The binder covers a surface of a CoA-binding protein from the Terrabacteria group, formed by the target's N-terminal region, neighbouring loops and its C-terminal helix. Every structure here is a computer prediction, and every effect on binding is judged from those models rather than measured.

Target: MLITQNDTALRNLLTSAHVIAVVGHSDRPYRTSYQIAAYLRRVGYKVYPVNPEISSVDGEICYPSLADVPEPIDIVNVFRRSEFLADVVEQAAKVKAKAVWAQLGVESKAAVTAAEVAHLPLIMDACIKVVHRNLIG

Starting binder, an 88-residue minibinder: SVKELIEEAQRLMNEMRRIVRIMEQLGKKDPALVKELKKKFLRVRSIMIELQESGEESEELIQLQTDFFILQQEIKKNYLQDIDYFNQ

The predicted pose of the binder on its target:
């Protein structure tokens, strides 16, 4: 289920969430996924890096999949190319995440369909840091 | 440069606002103007992604990000959202 232009729904999601899984988290400090994850930790979220291509981020475990994250996930924050987003939505639904949040430049029609089938809230093409700063900060 | 990217994004966003005003005055969503609006939107988004990767936290960039967030919501709701998702 696609969420767009609903400040109340976005604010409620961001204030009620605690655990965020960052899919496509980089281990390099200059990459956007690393910097956004650092912001999320700074403002109080528990962040789990998820990336099958790396084993650790700053000495912490990086999980190979959403299924490997050791606690329930509120938001799946996605830094993957748009062509992978529908698969991430399906995996997020399998682990009963409360929402998927795809970053700026990440969007697909297939992901909208997957989210509708799974009854899973989906935000696309929006930077979670910018939205959080605008609505919460 | 970061400054040049910010200035290009600001100019493009002003052009996008002008296109919106033209369509509002016409009372219709002209296909050619919607196509131009989408083209400019995609360039601005590309610039915003690049600026995020720069790691800058200047007041000017923060304001640009806020302006784009607001403009993006309006444009997607009224001009691009329906086209992008209903033309699957």
């Amino acid at each position: 289920m696609l969420i767009t232009q609903n400040d109340t729904a976005l604010r409620n999601l961001l204030t009620s969430a605690h655990v965020i899984a960052v899919v496509g988290h980089s281990d390099r400090p200059y990459r956007t996924s690393y910097q956004i994850a650092a912001y999320l930790r700074r403002v109080g979220y528990k962040v789990y890096p998820v990336n099958p291509e790396i084993s650790s981020v700053d000495g912490e475990i990086c999980y190979p999949s959403l299924a490997d994250v050791p606690e329930p996930i509120d938001i799946v924050n996605v830094f993957r190319r748009s062509e992978f987003l529908a698969d991430v939505v399906e995996q997020a639904a399998k682990v009963k995440a409360k929402a998927v949040w795809a970053q700026l430049g990440v969007e697909s029609k297939a992901a909208v369909t997957a989210a509708e089938v799974a009854h899973l809230p989906l935000i696309m093409d929006a930077c979670i840091k910018v939205v959080h700063r605008n609505l919460i900060g | 440069s970061v400054k040049e990217l910010i200035e290009e994004a600001q100019r493009l966003m002003n052009e996008m606002r002008r296109i919106v005003r033209i369509m509002e005055q016409l009372g219709k969503k002209d296909p050619a103007l919607v196509k131009e609006l989408k083209k400019k939107f995609l360039r601005v988004r590309s610039i915003m992604i690049e600026l995020q990767e720069s790691g800058e936290e200047s007041e000017e960039l923060i304001q640009l990000q806020t302006d784009f967030f607001i403009l993006q919501q309006e444009i997607k709701k009224n001009y691009l959202q329906d086209i992008d998702y209903f033309n699957q």

The binder presents helices 2 and 3 and its C-terminal tail to this surface. Each variant is built on, and compared with, the working design, meaning the best one so far.

## Variant 1

F68K+F69Y+K77E is predicted to bind much worse. In helix 3, F68 grazed target L104, F69 rested against target V131 and N134, and K77 touched target Q5. The variant has no reliable placement. Adding polarity beside hydrophobic target residues may be costly, but the substitutions cannot be judged separately.

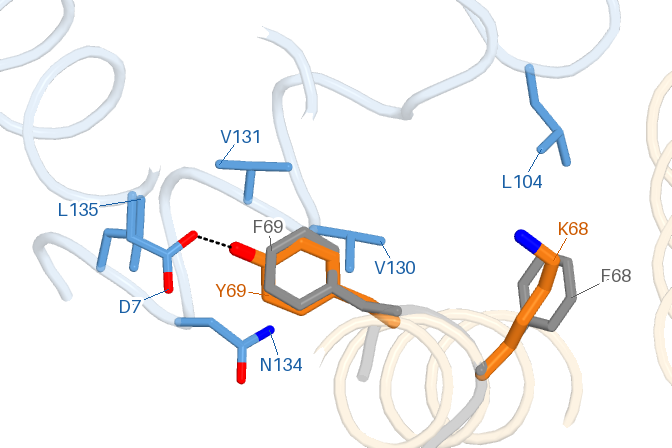
F69Y and F68K near target L104, V131 and N134, with old side chains gray, new ones orange and target residues blue. The close-ups each come from a single predicted structure, whose polar contacts are dashed; some don't hold up in repeat predictions, and the text doesn't count them.

## Variant 2

With Q72L+Q81E, predicted binding is far weaker. Q72 in helix 3 hydrogen-bonded to target D125, including its backbone, while Q81 in the tail had no lasting contact. No trustworthy complex emerges. Leucine's side chain cannot form hydrogen bonds, making Q72L the likelier cause.

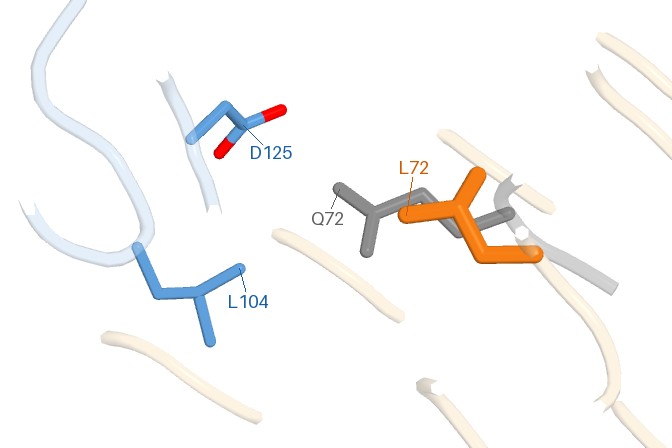
Q72L beside target L104 and D125.

## Variant 3

I49V+N87I comes out behind in the prediction. I49 in helix 2 leaned on target L104, and N87 in the tail made no persistent contact. Valine's shorter reach could loosen the hydrophobic contact, though the docking is too uncertain to check.

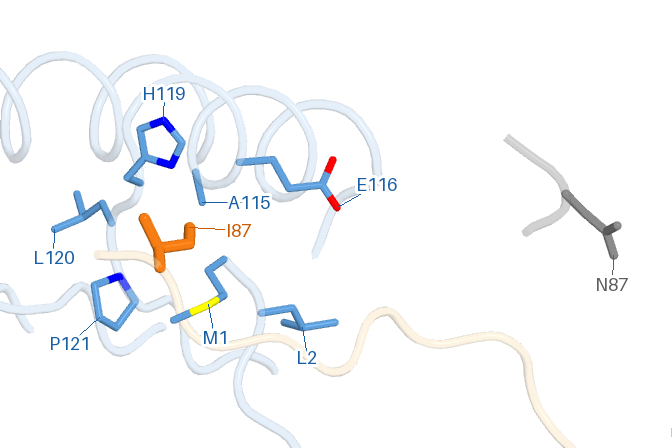
N87I overlaid on the earlier pose, near target L2, E116 and H119.

## Variant 4

R45L alone is predicted to diminish binding sharply. From helix 2, R45 lay along target L104, G105 and D125 and formed salt bridges with target E107 and D125. The model now finds no convincing arrangement. Leucine keeps some hydrophobic surface but lacks the reach and positive charge that this acidic patch appears to need.

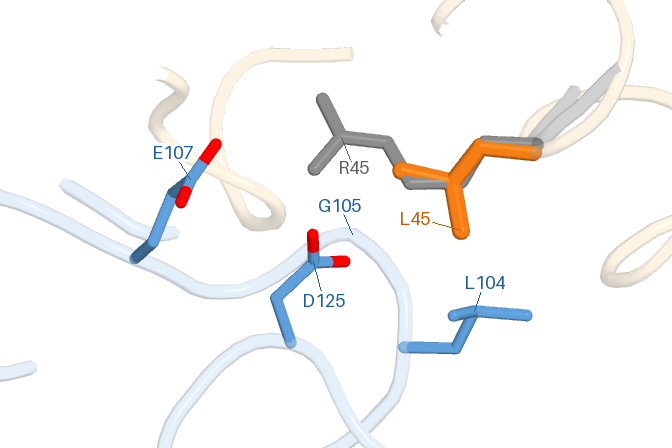
R45L overlaid on the earlier pose, with target L104, G105, E107 and D125.

## Variant 5

The modelled interaction gets much weaker with I49V+G55K+Y85W. I49 met target L104, the loop residue G55 brushed target Q35, and Y85 in the tail lay against target L2, V112 and M124. The new placement is unreliable. Valine has again accompanied a loss, but losing a flexible glycine or enlarging the tail's ring could also contribute.

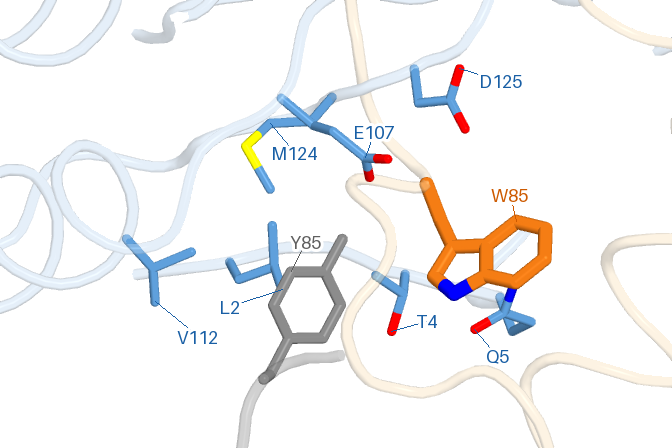
Y85W overlaid on the earlier pose, near target L2, V112 and M124.

## Variant 6

F41W+R45P+D84Q falls far behind in the prediction. F41 in helix 2 and D84 in the tail only skimmed target D125 and K109, respectively, and no dependable complex remains. R45P is the main suspect, since proline removes the arginine's salt bridges and tends to disrupt helices.

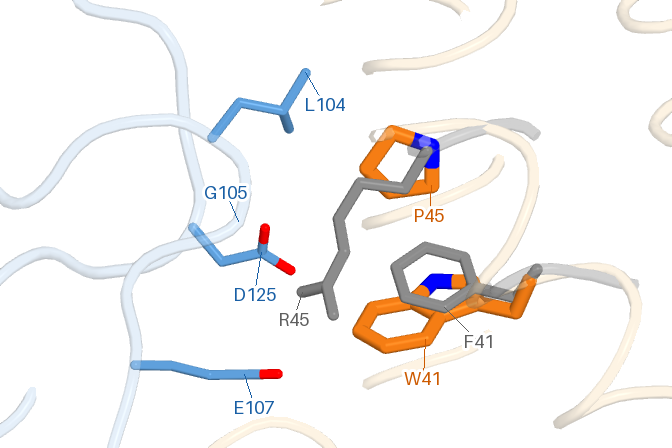
R45P and F41W overlaid on the earlier pose, near target E107 and D125.

## Variant 7

I49L+E53A is predicted to bind far worse. Both sit in helix 2, where I49 contacted target L104 and E53 lightly touched target Y30 and T32. The variant cannot be placed with confidence, and those modest contacts do not explain so large a loss.

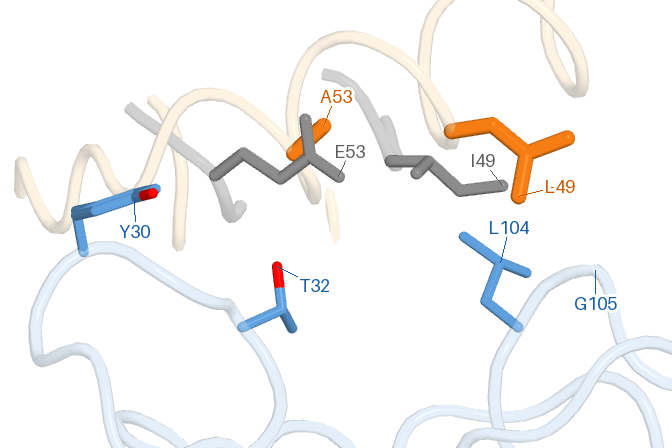
I49L and E53A near target Y30, T32 and L104.

## Variant 8

Q73V leaves predicted binding about the same. Q73 in helix 3 touched target Q5 and hydrogen-bonded to Q5 and D7. Valine keeps the packing against Q5 without those bonds. Binder F69 also loses target N134, and Q72 loses a bond to target D125. The glutamine's bonds at position 73 seem dispensable in this design, which is retained.

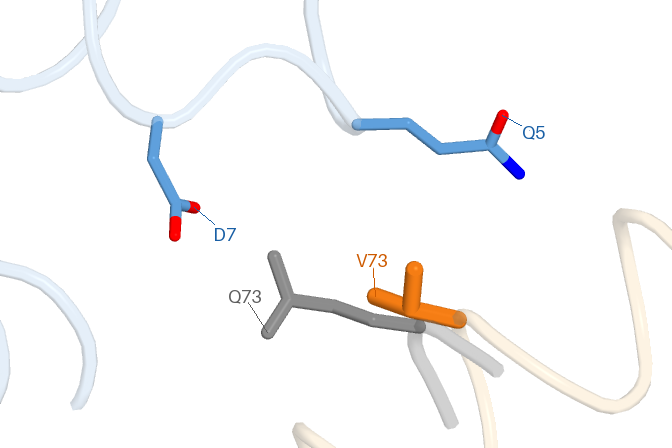
Q73V beside target Q5 and D7.

## Variant 9

L80M is predicted to boost binding. Neither residue at this tail position holds a steady target contact, while binder F69 loses target N134 and K77 loses target Q5. The contacts do not explain the gain. L80M joins the working design.

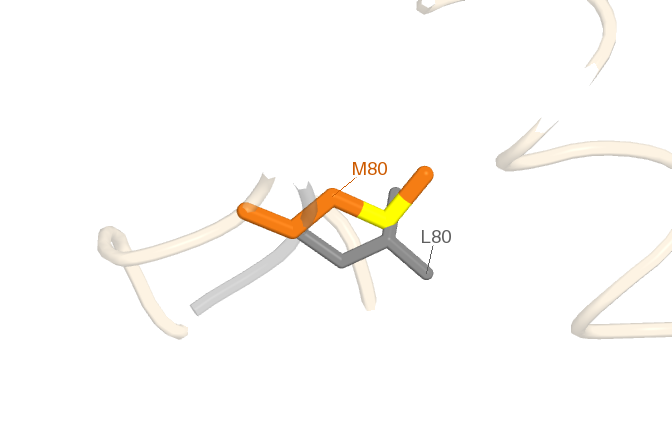
L80M, with no target residue close enough to be drawn.

## Variant 10

Predicted binding is much stronger with F69W+F86L. Where F69 rested only on target V131, W69 reaches T4, L10, A126 and V131, bridging the target's N-terminal and C-terminal regions. Position 86 in the tail merely trades a glancing touch of target E107 for one of K109. The larger ring probably fills a mostly hydrophobic pocket more completely, although it is not tested alone. Both substitutions carry forward.

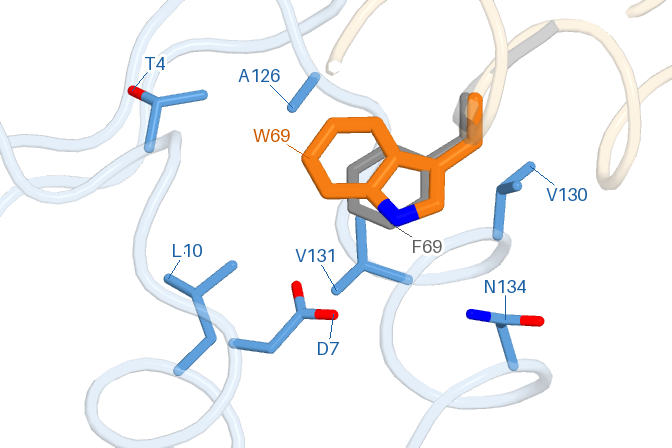
F69W among target T4, L10, A126 and V131.

## Variant 11

T66I makes no real difference to predicted binding. In helix 3, threonine grazed target V130 and N134, whereas isoleucine sits against R133 and N134. Binder E59 gains a salt bridge with target R133 as Q65 loses its hydrogen bond to it. These changes may cancel, and T66 stays.

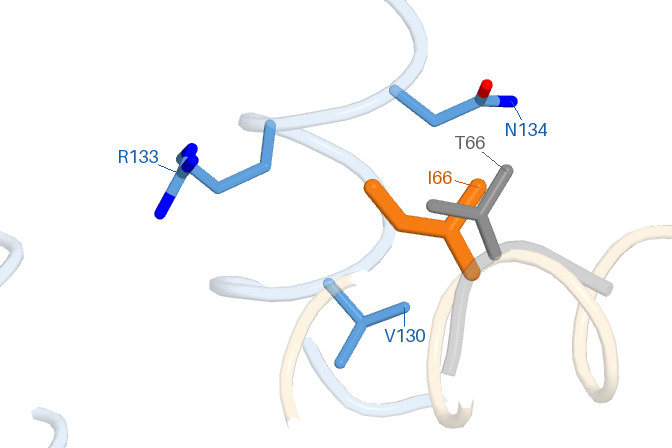
T66I beside target V130, R133 and N134.

## Variant 12

The modelled interaction gets weaker with F41L. The phenylalanine only brushed target D125, and leucine has no steady contact. Binder L86 gains target E107, but Q72 loses its hydrogen bond to the D125 backbone. The ring may help position the residues that grip D125.

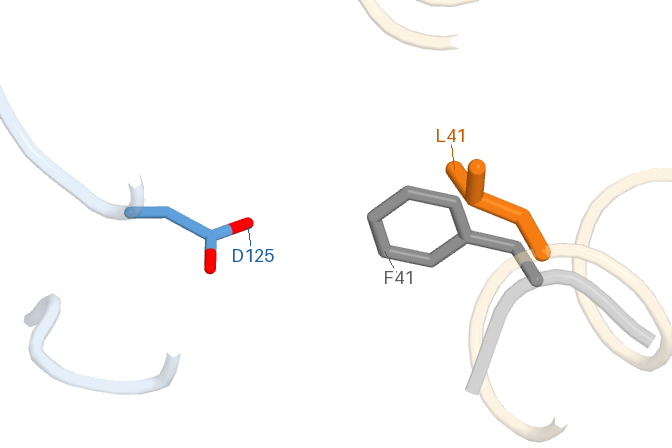
F41L near target D125.

## Variant 13

Q72M+K77E+Y85F is predicted to bind much worse. Methionine replaces Q72's hydrogen bonds to target D125 with a faint touch. E77 sits closer against target Q5 than K77 did, and F85 grazes target E107, whereas Y85 in this working design had no stable contact. Binder W69 trades target A126 for N134, and Q73 loses a bond to target T4. As in variant 2, removing the Q72 amide is a plausible cause.

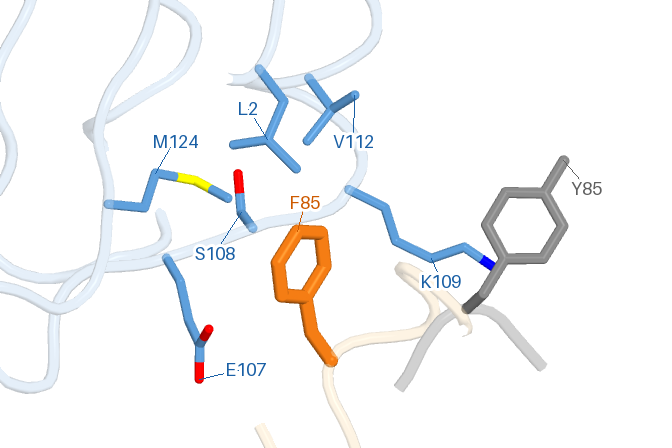
Y85F near target E107, V112 and M124, with the old binder overlaid on the new pose.

## Variant 14

For T66V+Q88I, predicted binding is weaker. V66 settles against target N134, while the terminal residue gives up its slight touch of target K109. Binder Q65 loses its bond to target R133, as with T66I, but this time no new salt bridge appears. That difference, or Q88I itself, could account for the drop.

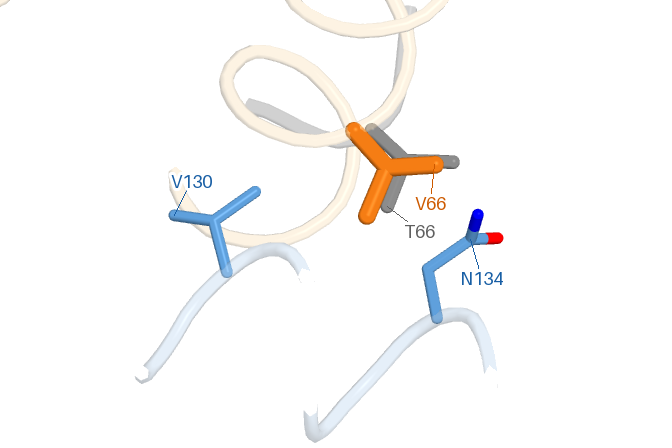
T66V beside target V130 and N134.

## Variant 15

E53D+Q73F is predicted to diminish binding greatly. D53 gains a hydrogen bond to target T32. F73 still lies against target Q5 but lacks the bonds Q73 now makes to Q5 and the T4 backbone. Binder W69 shifts from target L10 and A126 toward N134 and L135. Since valine was tolerated at 73 earlier, the bulky ring may be displacing the tryptophan, though E53D could share the blame.

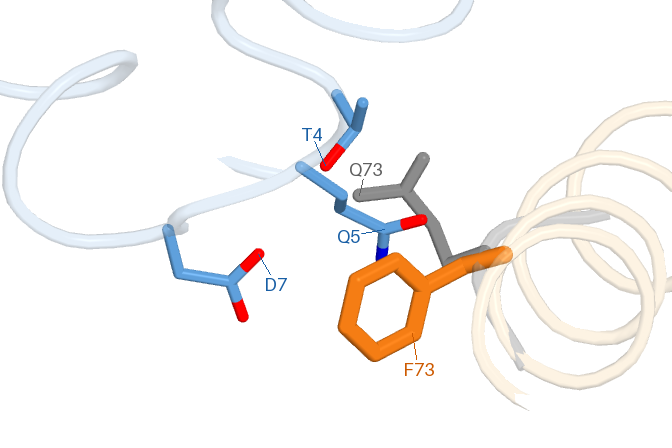
Q73F beside target T4, Q5 and D7.

## Variant 16

R45L+E53I+I62V comes out far behind in the prediction. It removes R45's salt bridges to target E107 and D125, replaces E53 near target Y30 and T32, and shortens I62 in helix 3, which leaned on target R133. No credible docking results. R45L was similarly damaging alone, so the tryptophan apparently cannot compensate for it.

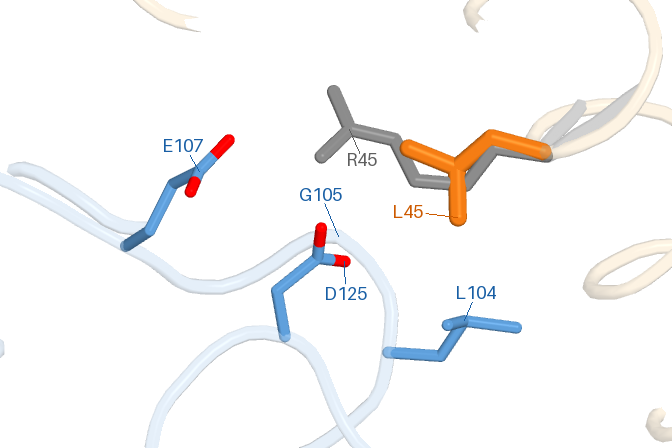
R45L overlaid on the earlier pose, near target L104, E107 and D125.

## Variant 17

K76S is predicted to bind worse. K76 in helix 3 formed salt bridges with target E107 and D125, whereas serine only skims target Q5. Binder Q73 gains a bond to target D7 and L86 meets E107, while Q52 loses target T32. The acidic pair seems to favor a second positive partner alongside R45.

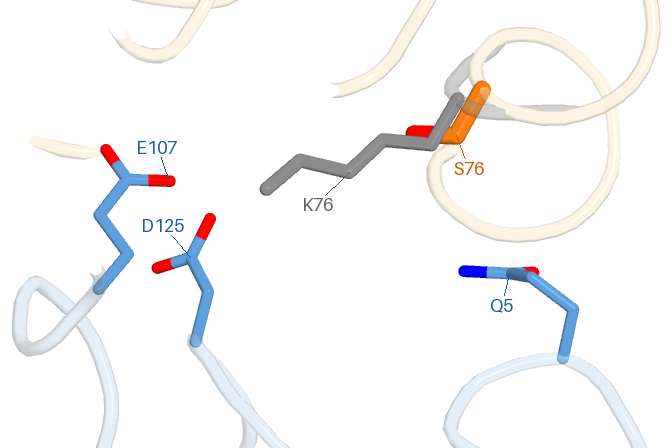
K76S near target Q5, E107 and D125.

## Variant 18

With I49L+L61I+I83L, the modelled interaction gets stronger. L49 preserves the contact with target L104, and position 61 in helix 3 stays clear of the target. In the tail, L83 lies against target K109, where I83 had no steady contact, and L86 gains target E107. Better tail packing along the carbon portions of these charged side chains may explain the gain. Leucine is evidently acceptable at 49 here, which casts suspicion on E53A in variant 7. All three substitutions enter the working design.

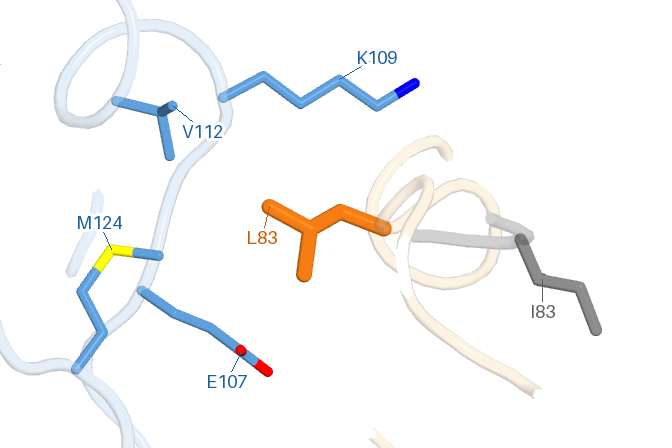
I83L near target E107, K109 and V112, with the old binder overlaid on the new pose.

## Variant 19

F41Y+E57K+D84N is predicted to diminish binding. Y41 gains a hydrogen bond to target D125, but reversing the charge at loop position 57 removes the salt bridge to target K129. N84 drifts from target K109 to light contacts with L2, Q5, E107 and M124. Binder E53 gains polar contacts with target R31 and T32, W69 trades target T4 for V130, and Q73 loses its bond to target Q5. The charge reversal is a reasonable suspect, though it is not isolated.

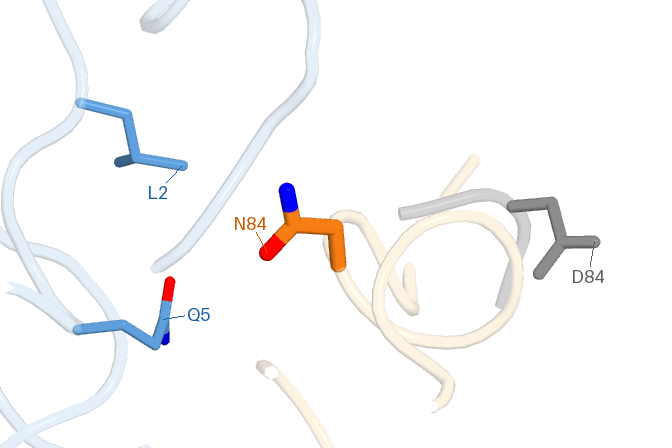
D84N near target L2 and Q5, with the old binder overlaid on the new pose.

## The resulting design

The best design overall is variant 18, carrying I49L+L61I+F69W+L80M+I83L+F86L. It is predicted to bind much better than the starting binder, with a confidently modelled interface.

Final binder: SVKELIEEAQRLMNEMRRIVRIMEQLGKKDPALVKELKKKFLRVRSIMLELQESGEESEEIIQLQTDFWILQQEIKKNYMQDLDYLNQ

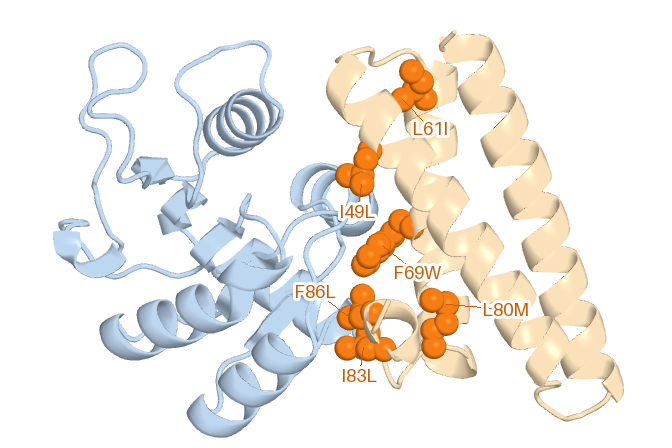
The final complex, with the target pale blue, the binder pale orange and side chains that differ from the start as orange spheres.

## What the target wants

The predictions favor long, positively charged side chains at binder positions 45 and 76, facing target E107 and D125, with R45 especially important. They also favor glutamine at 72 to hydrogen-bond with D125, and phenylalanine over leucine nearby at 41.

At binder position 69, the models favor tryptophan, which spans target T4, L10, A126, V131 and N134. Leucine or isoleucine suits position 49 against target L104, and the best design's tail lays L83 and L86 along target E107 to K109. Binder E57 pairs with target K129, while I62 and Q65 meet target R133. M80 helps in the prediction without a clear structural reason.

The clearest things to avoid are removing the positive charge at 45 or 76 and shrinking F41 to leucine. On weaker evidence from combined substitutions, the predictions also disfavor a nonpolar residue at 72, valine at 49, a bulky ring at 73, replacing E53 and reversing the charge at 57.